# Nanobody replacements against an Elsinoe Fido domain protein

The target was a Fido domain-containing protein from the fungus Elsinoe, possibly just one domain of it. The site lay along two helices and the loop joining them.

Target sequence: MATIRSTHFLTAANVQTLHRLIMGMEIPLSQPSMLSSACESPANLQHYTGETNKFQIASHLAEKVARNHPFQDGNKRTSLLAADVFLRLNGAHLSVGGSQAIDELANAQVNVVTGRWTGEELGKYYQKIGTH

Starting nanobody: QVQLVESGGGLVQAGGSLRLSCAASGLSFSIYSMGWFRQAPGKEREFVAAISVFDSTNYADSVKGRFTISRDNSKNTQYLQMNSLKPEDTAVYYCAARNRPTASRGNDYDYWGQGTQVTVSS

Predicted starting complex, target first:
């Protein structure tokens, strides 16, 4: 039987856990179906397009969590952490050294939500600053 | 509050070189595309050079091969190296930053510096 390497995707429960860690408390989901949709979308991207670039899949996850706005607060920070955790589960990571790099990543996320950047451009940026 | 401050302008003889710098505060150049524009007296501001977030560069035909745009994100500074200067390069040079990953030849930049004078004598 051939060895099959598969992408490890985050679940809604995983992202809720990351959100709770960021906020330091349990904050109820305002839109649970929007979180589920955001967490399923990266697997759908890979399935539909054949995308194999983990940084493109990570940026897609980040974009969907941010746009779907499933939490009352902390969606931007959660989307960034979810993307980094996704990358780490898949053998990569974002090279974030210090608060300035984190702020730059957060502002790039805002640019995607506001339409100044595309999700694909965010993925290129992740790849520029990421490590495999 | 965003500020872009140009420096490095001055008087230089034709054939000489200058290096312009543009330092930013209140924004990070690592996520902005950046450009240089210039305006000679009585003329409209014209595109000189730009660099994308991904380091793709673009130059006006009149400066290709003589000018090089670059940046140092660790210093939050962009540069325009100007070699083989001609009297036609005399202008006020403006640094610009665009909150998009792609650069533009147009004036649709979000932030602009005050300008630095470059004068190239014969």
């Amino acid at each position: 039987m051939a060895t099959i390497r598969s992408t490890h995707f985050l679940t809604a429960a995983n992202v809720q856990t990351l959100h709770r860690l960021i906020m330091g408390m349990e904050i109820p989901l305002s839109q649970p179906s929007m979180l589920s949709s955001a967490c399923e979308s990266p697997a759908n991207l890979q399935h539909y397009t054949g995308e194999t670039n983990k940084f493109q899949i990570a940026s897609h996850l980040a974009e969907k969590v941010a746009r779907n706005h499933p939490f009352q607060d902390g969606n931007k920070r959660t989307s960034l952490l979810a993307a980094d955790v996704f990358l780490r589960l898949n053998g990569a990571h974002l090279s974030v050294g210090g608060s300035q790099a984190i702020d730059e990543l957060a502002n790039a996320q805002v640019n995607v939500v506001t339409g100044r950047w595309t999700g694909e451009e965010l993925g290129k940026y992740y790849q520029k600053i990421g490590t495999h | 509050q965003v500020q872009l401050v140009e420096s490095g302008g001055g008087l230089v003889q034709a054939g000489g070189s200058l290096r312009l710098s543009c330092a930013a505060s209140g924004l990070s150049f690592s996520i902005y595309s950046m450009g240089w524009f210039r305006q000679a007296p009585g003329k409209e501001r014209e595109f000189v050079a730009a660099i994308s977030v991904f380091d793709s560069t673009n130059y006006a035909d009149s400066v290709k091969g003589r000018f090089t745009i670059s940046r140092d994100n660790s210093k939050n500074t962009q540069y325009l190296q100007m070699n083989s200067l001609k009297p036609e390069d005399t202008a006020v040079y403006y640094c610009a930053a665009r909150n998009r990953p792609t650069a533009s030849r147009g004036n649709d930049y979000d932030y602009w510096g005050q300008g630095t004078q470059v004068t190239v004598s014969s």

Numbering runs sequentially along each chain, without an antibody scheme. All structures and outcomes were computed rather than measured, with each effect reflecting how a predicted interface was rated.

Initially, the binder's CDR1 loop met target E104, W117 and Y125. CDR2 covered the target surface from W117 to K128, while CDR3 reached target N111, R116, W117 and E121. Each candidate was built from, and compared with, the best design so far, called the template.

## 1. V to P at position 53

The candidate with V to P at position 53 was predicted to bind far worse. In CDR2, valine had rested against target W117 and Y125, with its backbone hydrogen-bonded to target K128. Proline restricts backbone shape and may have disturbed that fit, although no reliable pose emerged to show how.

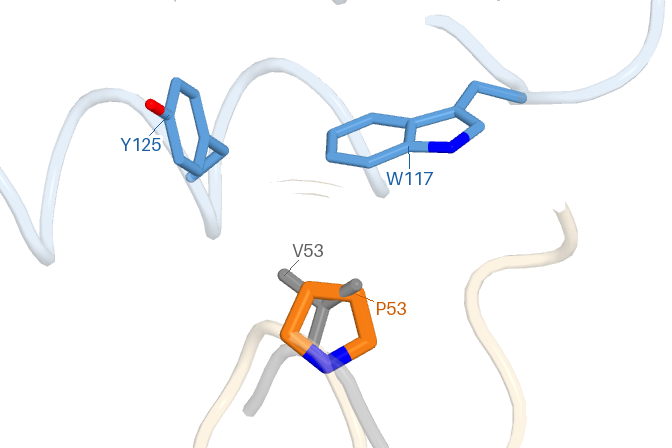
V to P at position 53, with the old side chain gray, the new one orange, and target W117 and Y125 blue. Only one of the repeated predictions is pictured each time, with dashes for its possible hydrogen bonds; the text goes by what most predictions agree on, which may be fewer bonds.

## 2. P to K at position 101

Incorporating P to K at position 101 sharply reduced predicted affinity. This CDR3 proline had sat against target W117 and E121, and with lysine the binder could not be placed confidently. Despite the nearby acid, a long, flexible side chain apparently suited this spot poorly.

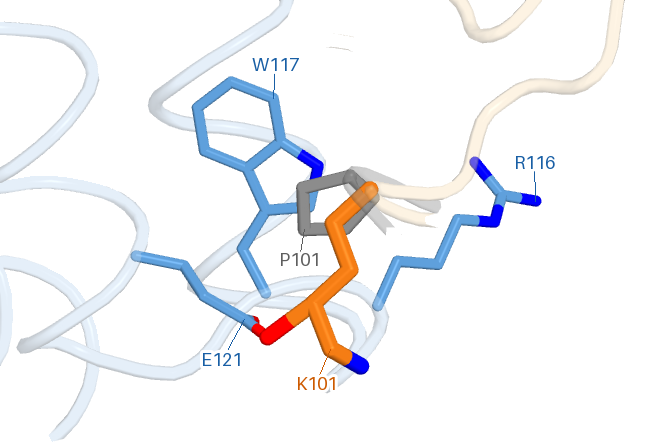
P to K at position 101, beside target R116, W117 and E121.

## 3. F to D at position 54

Checked in silico, F to D at position 54 looked like a wash. The CDR2 ring had lain against target E121, K124 and Y125, whereas aspartate touched only K124 and formed a salt bridge with it.

Elsewhere, binder R100 gained a salt bridge to target E121, while binder S28 and S30 lost contacts with target E104, and binder V53 left target W117. The new charge pairs may have offset those losses. The template kept phenylalanine.

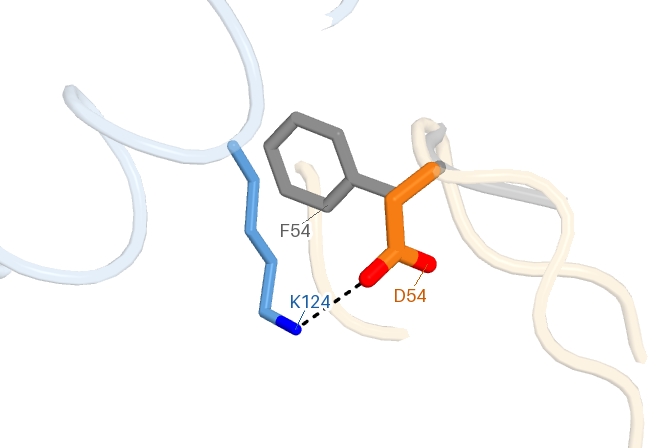
F to D at position 54 near target K124, with the old binder laid onto the new pose.

## 4. I to F at position 31

With I to F at position 31, modelled binding was far worse. This CDR1 isoleucine had nestled against target E104, W117 and Y125, spanning both helices. The candidate had no dependable pose, possibly because a rigid ring needed more room than was available.

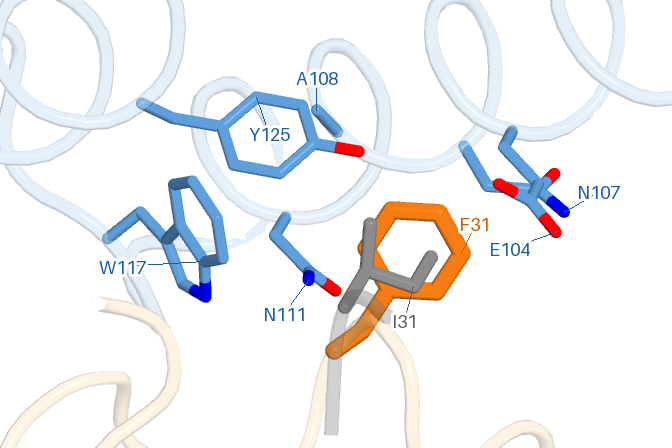
I to F at position 31, among target E104, N107, W117 and Y125.

## 5. S to T at position 30 and V to S at position 53

Combining S to T at position 30 with V to S at position 53 greatly lowered predicted affinity. Binder S30 had hydrogen-bonded to target E104, and binder V53 had given target W117 and Y125 a nonpolar partner. The new arrangement was uncertain. Added branching at 30, lost hydrophobic contact at 53, or both could have been responsible.

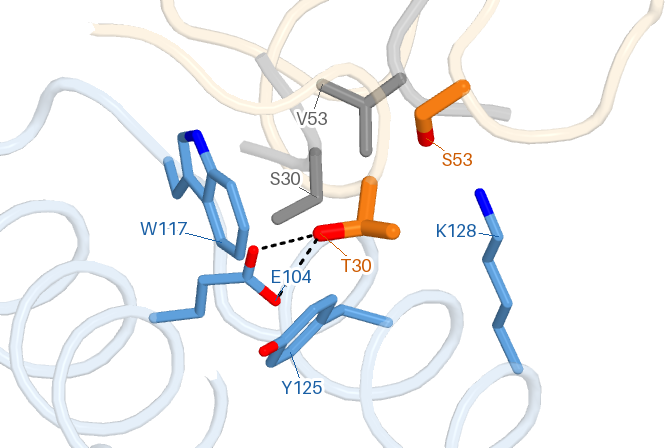
S to T at position 30 and V to S at position 53, with target E104, W117, Y125 and K128.

## 6. N to Q at position 99

In the computation, N to Q at position 99 looked like an upgrade. The CDR3 asparagine had hydrogen-bonded to target N111 and, through its backbone, to target R116. Glutamine still lay against R116, but now bonded to both residues through its side chain and to target W117 through its backbone.

Binder R100 also gained a hydrogen bond to the backbone of target G115, and its positive charge no longer sat close to target R116. The extra methylene probably let the amide reach its partners while CDR3 settled more comfortably. This candidate became the template.

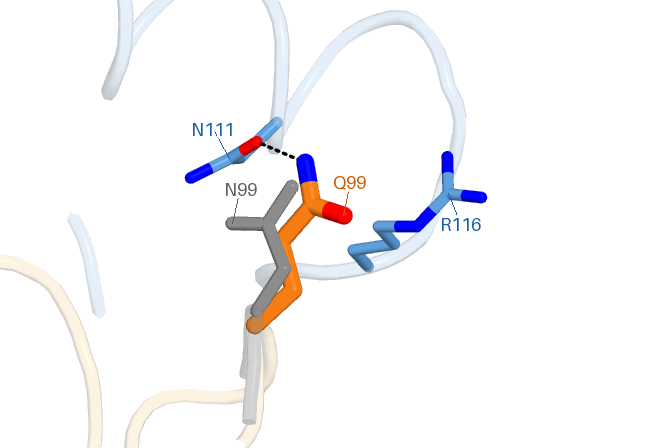
N to Q at position 99, beside target N111 and R116.

## 7. I to Y at position 31 and D to S at position 55

The candidate carrying I to Y at position 31 and D to S at position 55 was expected to bind far worse. In the template, binder I31 touched target N107, W117 and Y125, and binder D55 formed a salt bridge with target K128. No trustworthy pose remained. Tyrosine echoed the bulky ring of candidate 4, but serine also removed a charge, so the causes could not be separated.

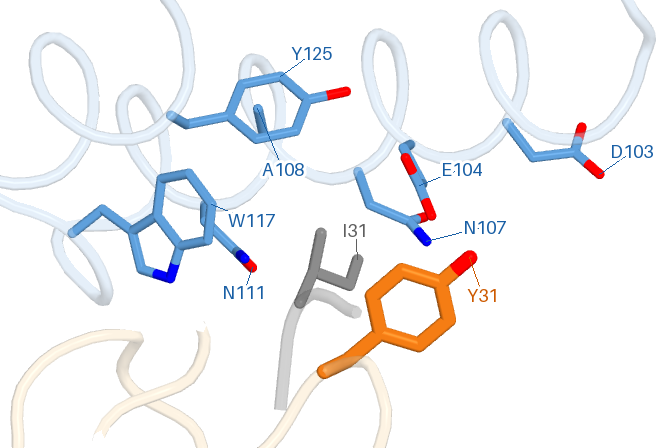
I to Y at position 31, among target E104, N107, W117 and Y125.

## 8. Q to D at position 99

Introducing Q to D at position 99 cut predicted affinity severely. Glutamine had bonded to target N111, R116 and W117, while aspartate left the binder's placement unresolved. An acid beside arginine might seem attractive, but aspartate is shorter and its side chain cannot donate a hydrogen bond. Both asparagine and glutamine were accommodated, suggesting a preference for a neutral amide.

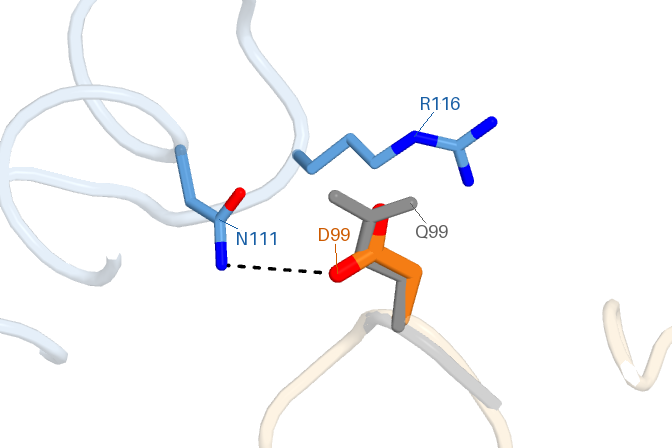
Q to D at position 99, beside target N111 and R116.

## 9. F to L at position 54

Tested in silico, F to L at position 54 looked like a major downgrade. The ring's contacts with target E121, K124 and Y125 gave way to an uncertain pose. Leucine offers neither a flat face nor the charge that may have compensated in the aspartate candidate, so hydrophobicity alone seemed insufficient.

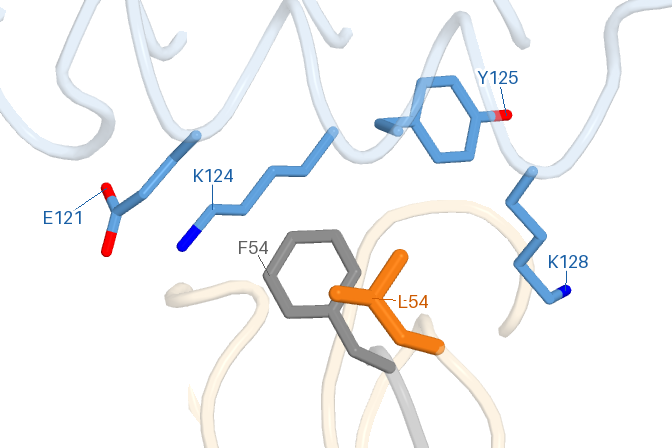
F to L at position 54, with target E121, K124, Y125 and K128.

## 10. D to T at position 55 and R to K at position 100

With D to T at position 55 and R to K at position 100, predicted binding was much weaker. Binder D55 had paired with target K128, and binder R100 had hydrogen-bonded to the backbone of target G115 and R116. The complex could no longer be modelled with confidence. Threonine removed a charge and lysine lacked arginine's broad hydrogen-bonding group, and either loss might have mattered.

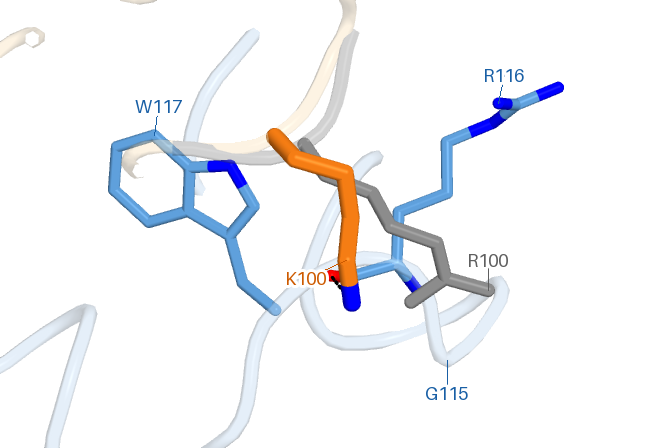
R to K at position 100, near target G115, R116 and W117.

## 11. S to G at position 30

Incorporating S to G at position 30 raised predicted affinity. Serine's hydrogen bond to target E104 was exchanged for one from the glycine backbone, and binder I31 regained contact with that glutamate. Having no side chain, glycine may have let CDR1 approach the helix more easily. It joined Q99 in the template.

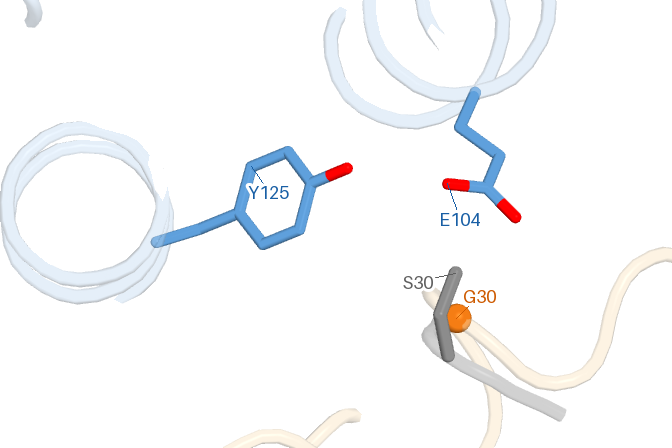
S to G at position 30, near target E104 and Y125.

## 12. S to A at position 28 and I to T at position 31

Modelled together, S to A at position 28 and I to T at position 31 looked like an upgrade. Alanine kept serine's contact with target E104 and also reached target N107. Threonine preserved isoleucine's packing against target E104, W117 and Y125, while its contact with N107 became a hydrogen bond. A small branched residue bearing a hydroxyl plausibly suited this partly aromatic, partly polar patch.

Binder framework residue N76 gained a hydrogen bond to target Q100, though binder Q99 lost its bond to target N111 and binder R100 stopped leaning on target R116. Both replacements entered the template, and neither could be credited alone.

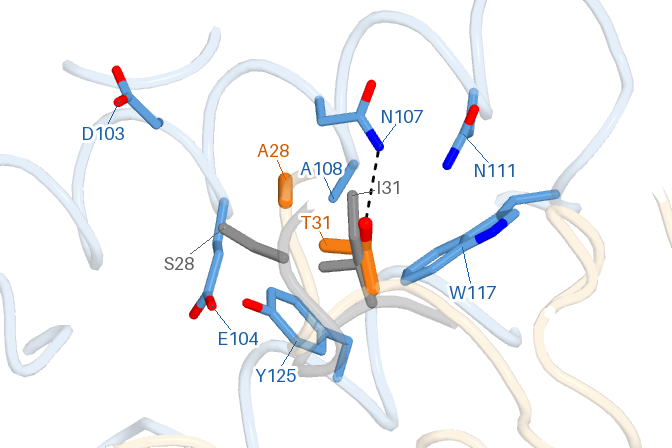
S to A at position 28 and I to T at position 31, with target E104, N107, W117 and Y125.

## 13. V to P at position 53

On the updated template, V to P at position 53 gave a candidate predicted to bind worse. Proline retained contact with target W117 and the backbone bond to target K128, but lost valine's contact with target Y125. Binder R100 also lost its bond to target R116. The penalty was milder than in candidate 1, and the pose suggested that valine covered the aromatic pair better.

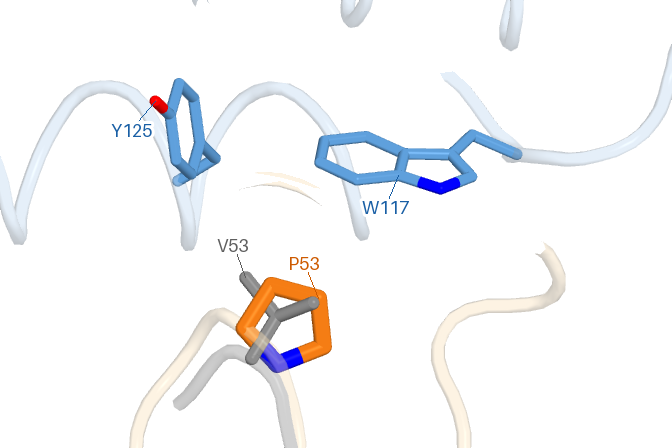
V to P at position 53, beside target W117 and Y125.

## 14. P to F at position 101

Introducing P to F at position 101 reduced computed affinity. The ring kept proline's contacts with target W117 and E121 and added target K124. However, binder F54 lost target E121 and Y125, and binder V53 also lost Y125. The larger residue apparently gained its contact at the expense of CDR2.

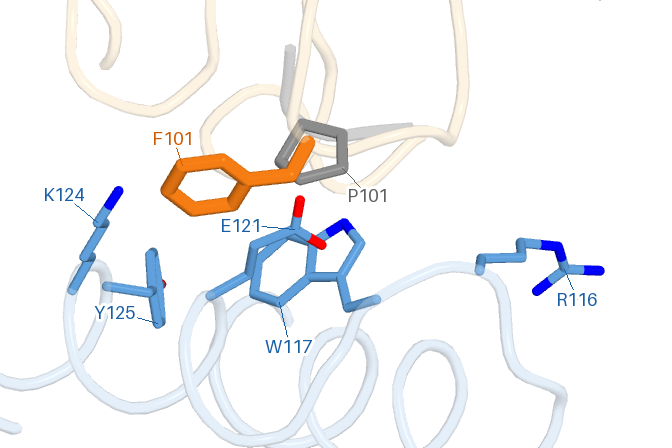
P to F at position 101, among target W117, E121, K124 and Y125.

## 15. P to A at position 101

Checked computationally, P to A at position 101 made little difference. Alanine touched target W117 and E121 as proline had, although binder R100 lost its bond to the backbone of target R116. Alongside the lysine and phenylalanine results, this suggested that small size mattered more than proline's ring. The template kept proline.

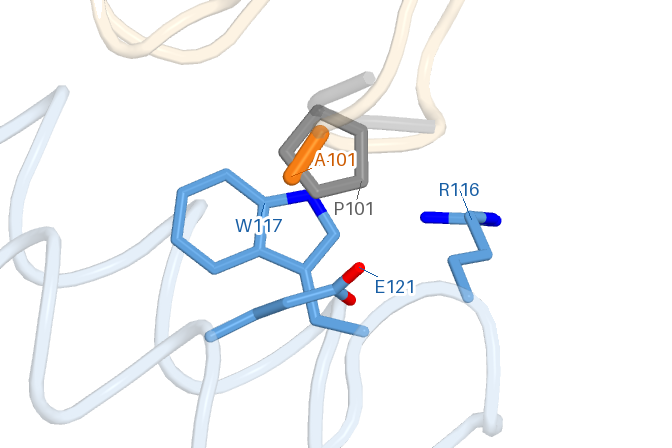
P to A at position 101, beside target R116, W117 and E121.

## 16. R to N at position 100

The candidate with R to N at position 100 was predicted to bind worse. Arginine had hydrogen-bonded to the backbone of target R116, whereas asparagine only grazed target R116 and W117. Shorter reach may have contributed, but candidate 15 lost the same bond without a clear cost, so the contacts did not fully explain the result.

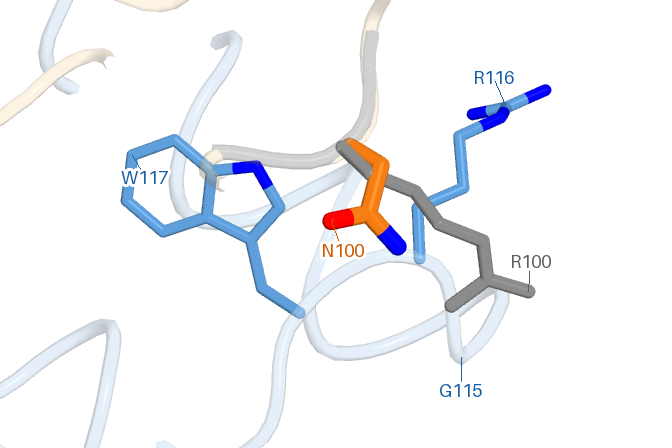
R to N at position 100, near target G115, R116 and W117.

## The resulting design

Candidate 12 was the best overall, with a confidently modelled interface and far better predicted binding than the start. It carried S to A at position 28, S to G at position 30, I to T at position 31 and N to Q at position 99.

Final sequence: QVQLVESGGGLVQAGGSLRLSCAASGLAFGTYSMGWFRQAPGKEREFVAAISVFDSTNYADSVKGRFTISRDNSKNTQYLQMNSLKPEDTAVYYCAARQRPTASRGNDYDYWGQGTQVTVSS

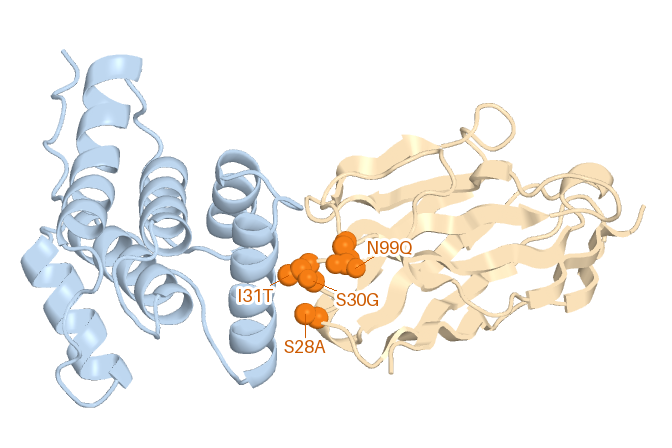
The final complex, with the target pale blue, the binder pale orange and side chains differing from the start as orange spheres.

## What this target wanted

The predictions favored compact binder residues around target W117 and Y125: threonine at 31, valine at 53, and proline or alanine at 101. Near target E104 and N107, they favored glycine at 30 and alanine at 28, the latter tested only with threonine at 31.

Along the target loop, they preferred glutamine's neutral amide at binder position 99 and arginine's long side chain at 100. Position 54 accepted phenylalanine or aspartate beside target K124. Aspartate at 55 paired with target K128, though its contribution was never isolated.

The choices to avoid, as modelled, were aromatic rings at 31, proline at 53, leucine at 54, aspartate at 99, asparagine at 100, and long or bulky side chains at 101.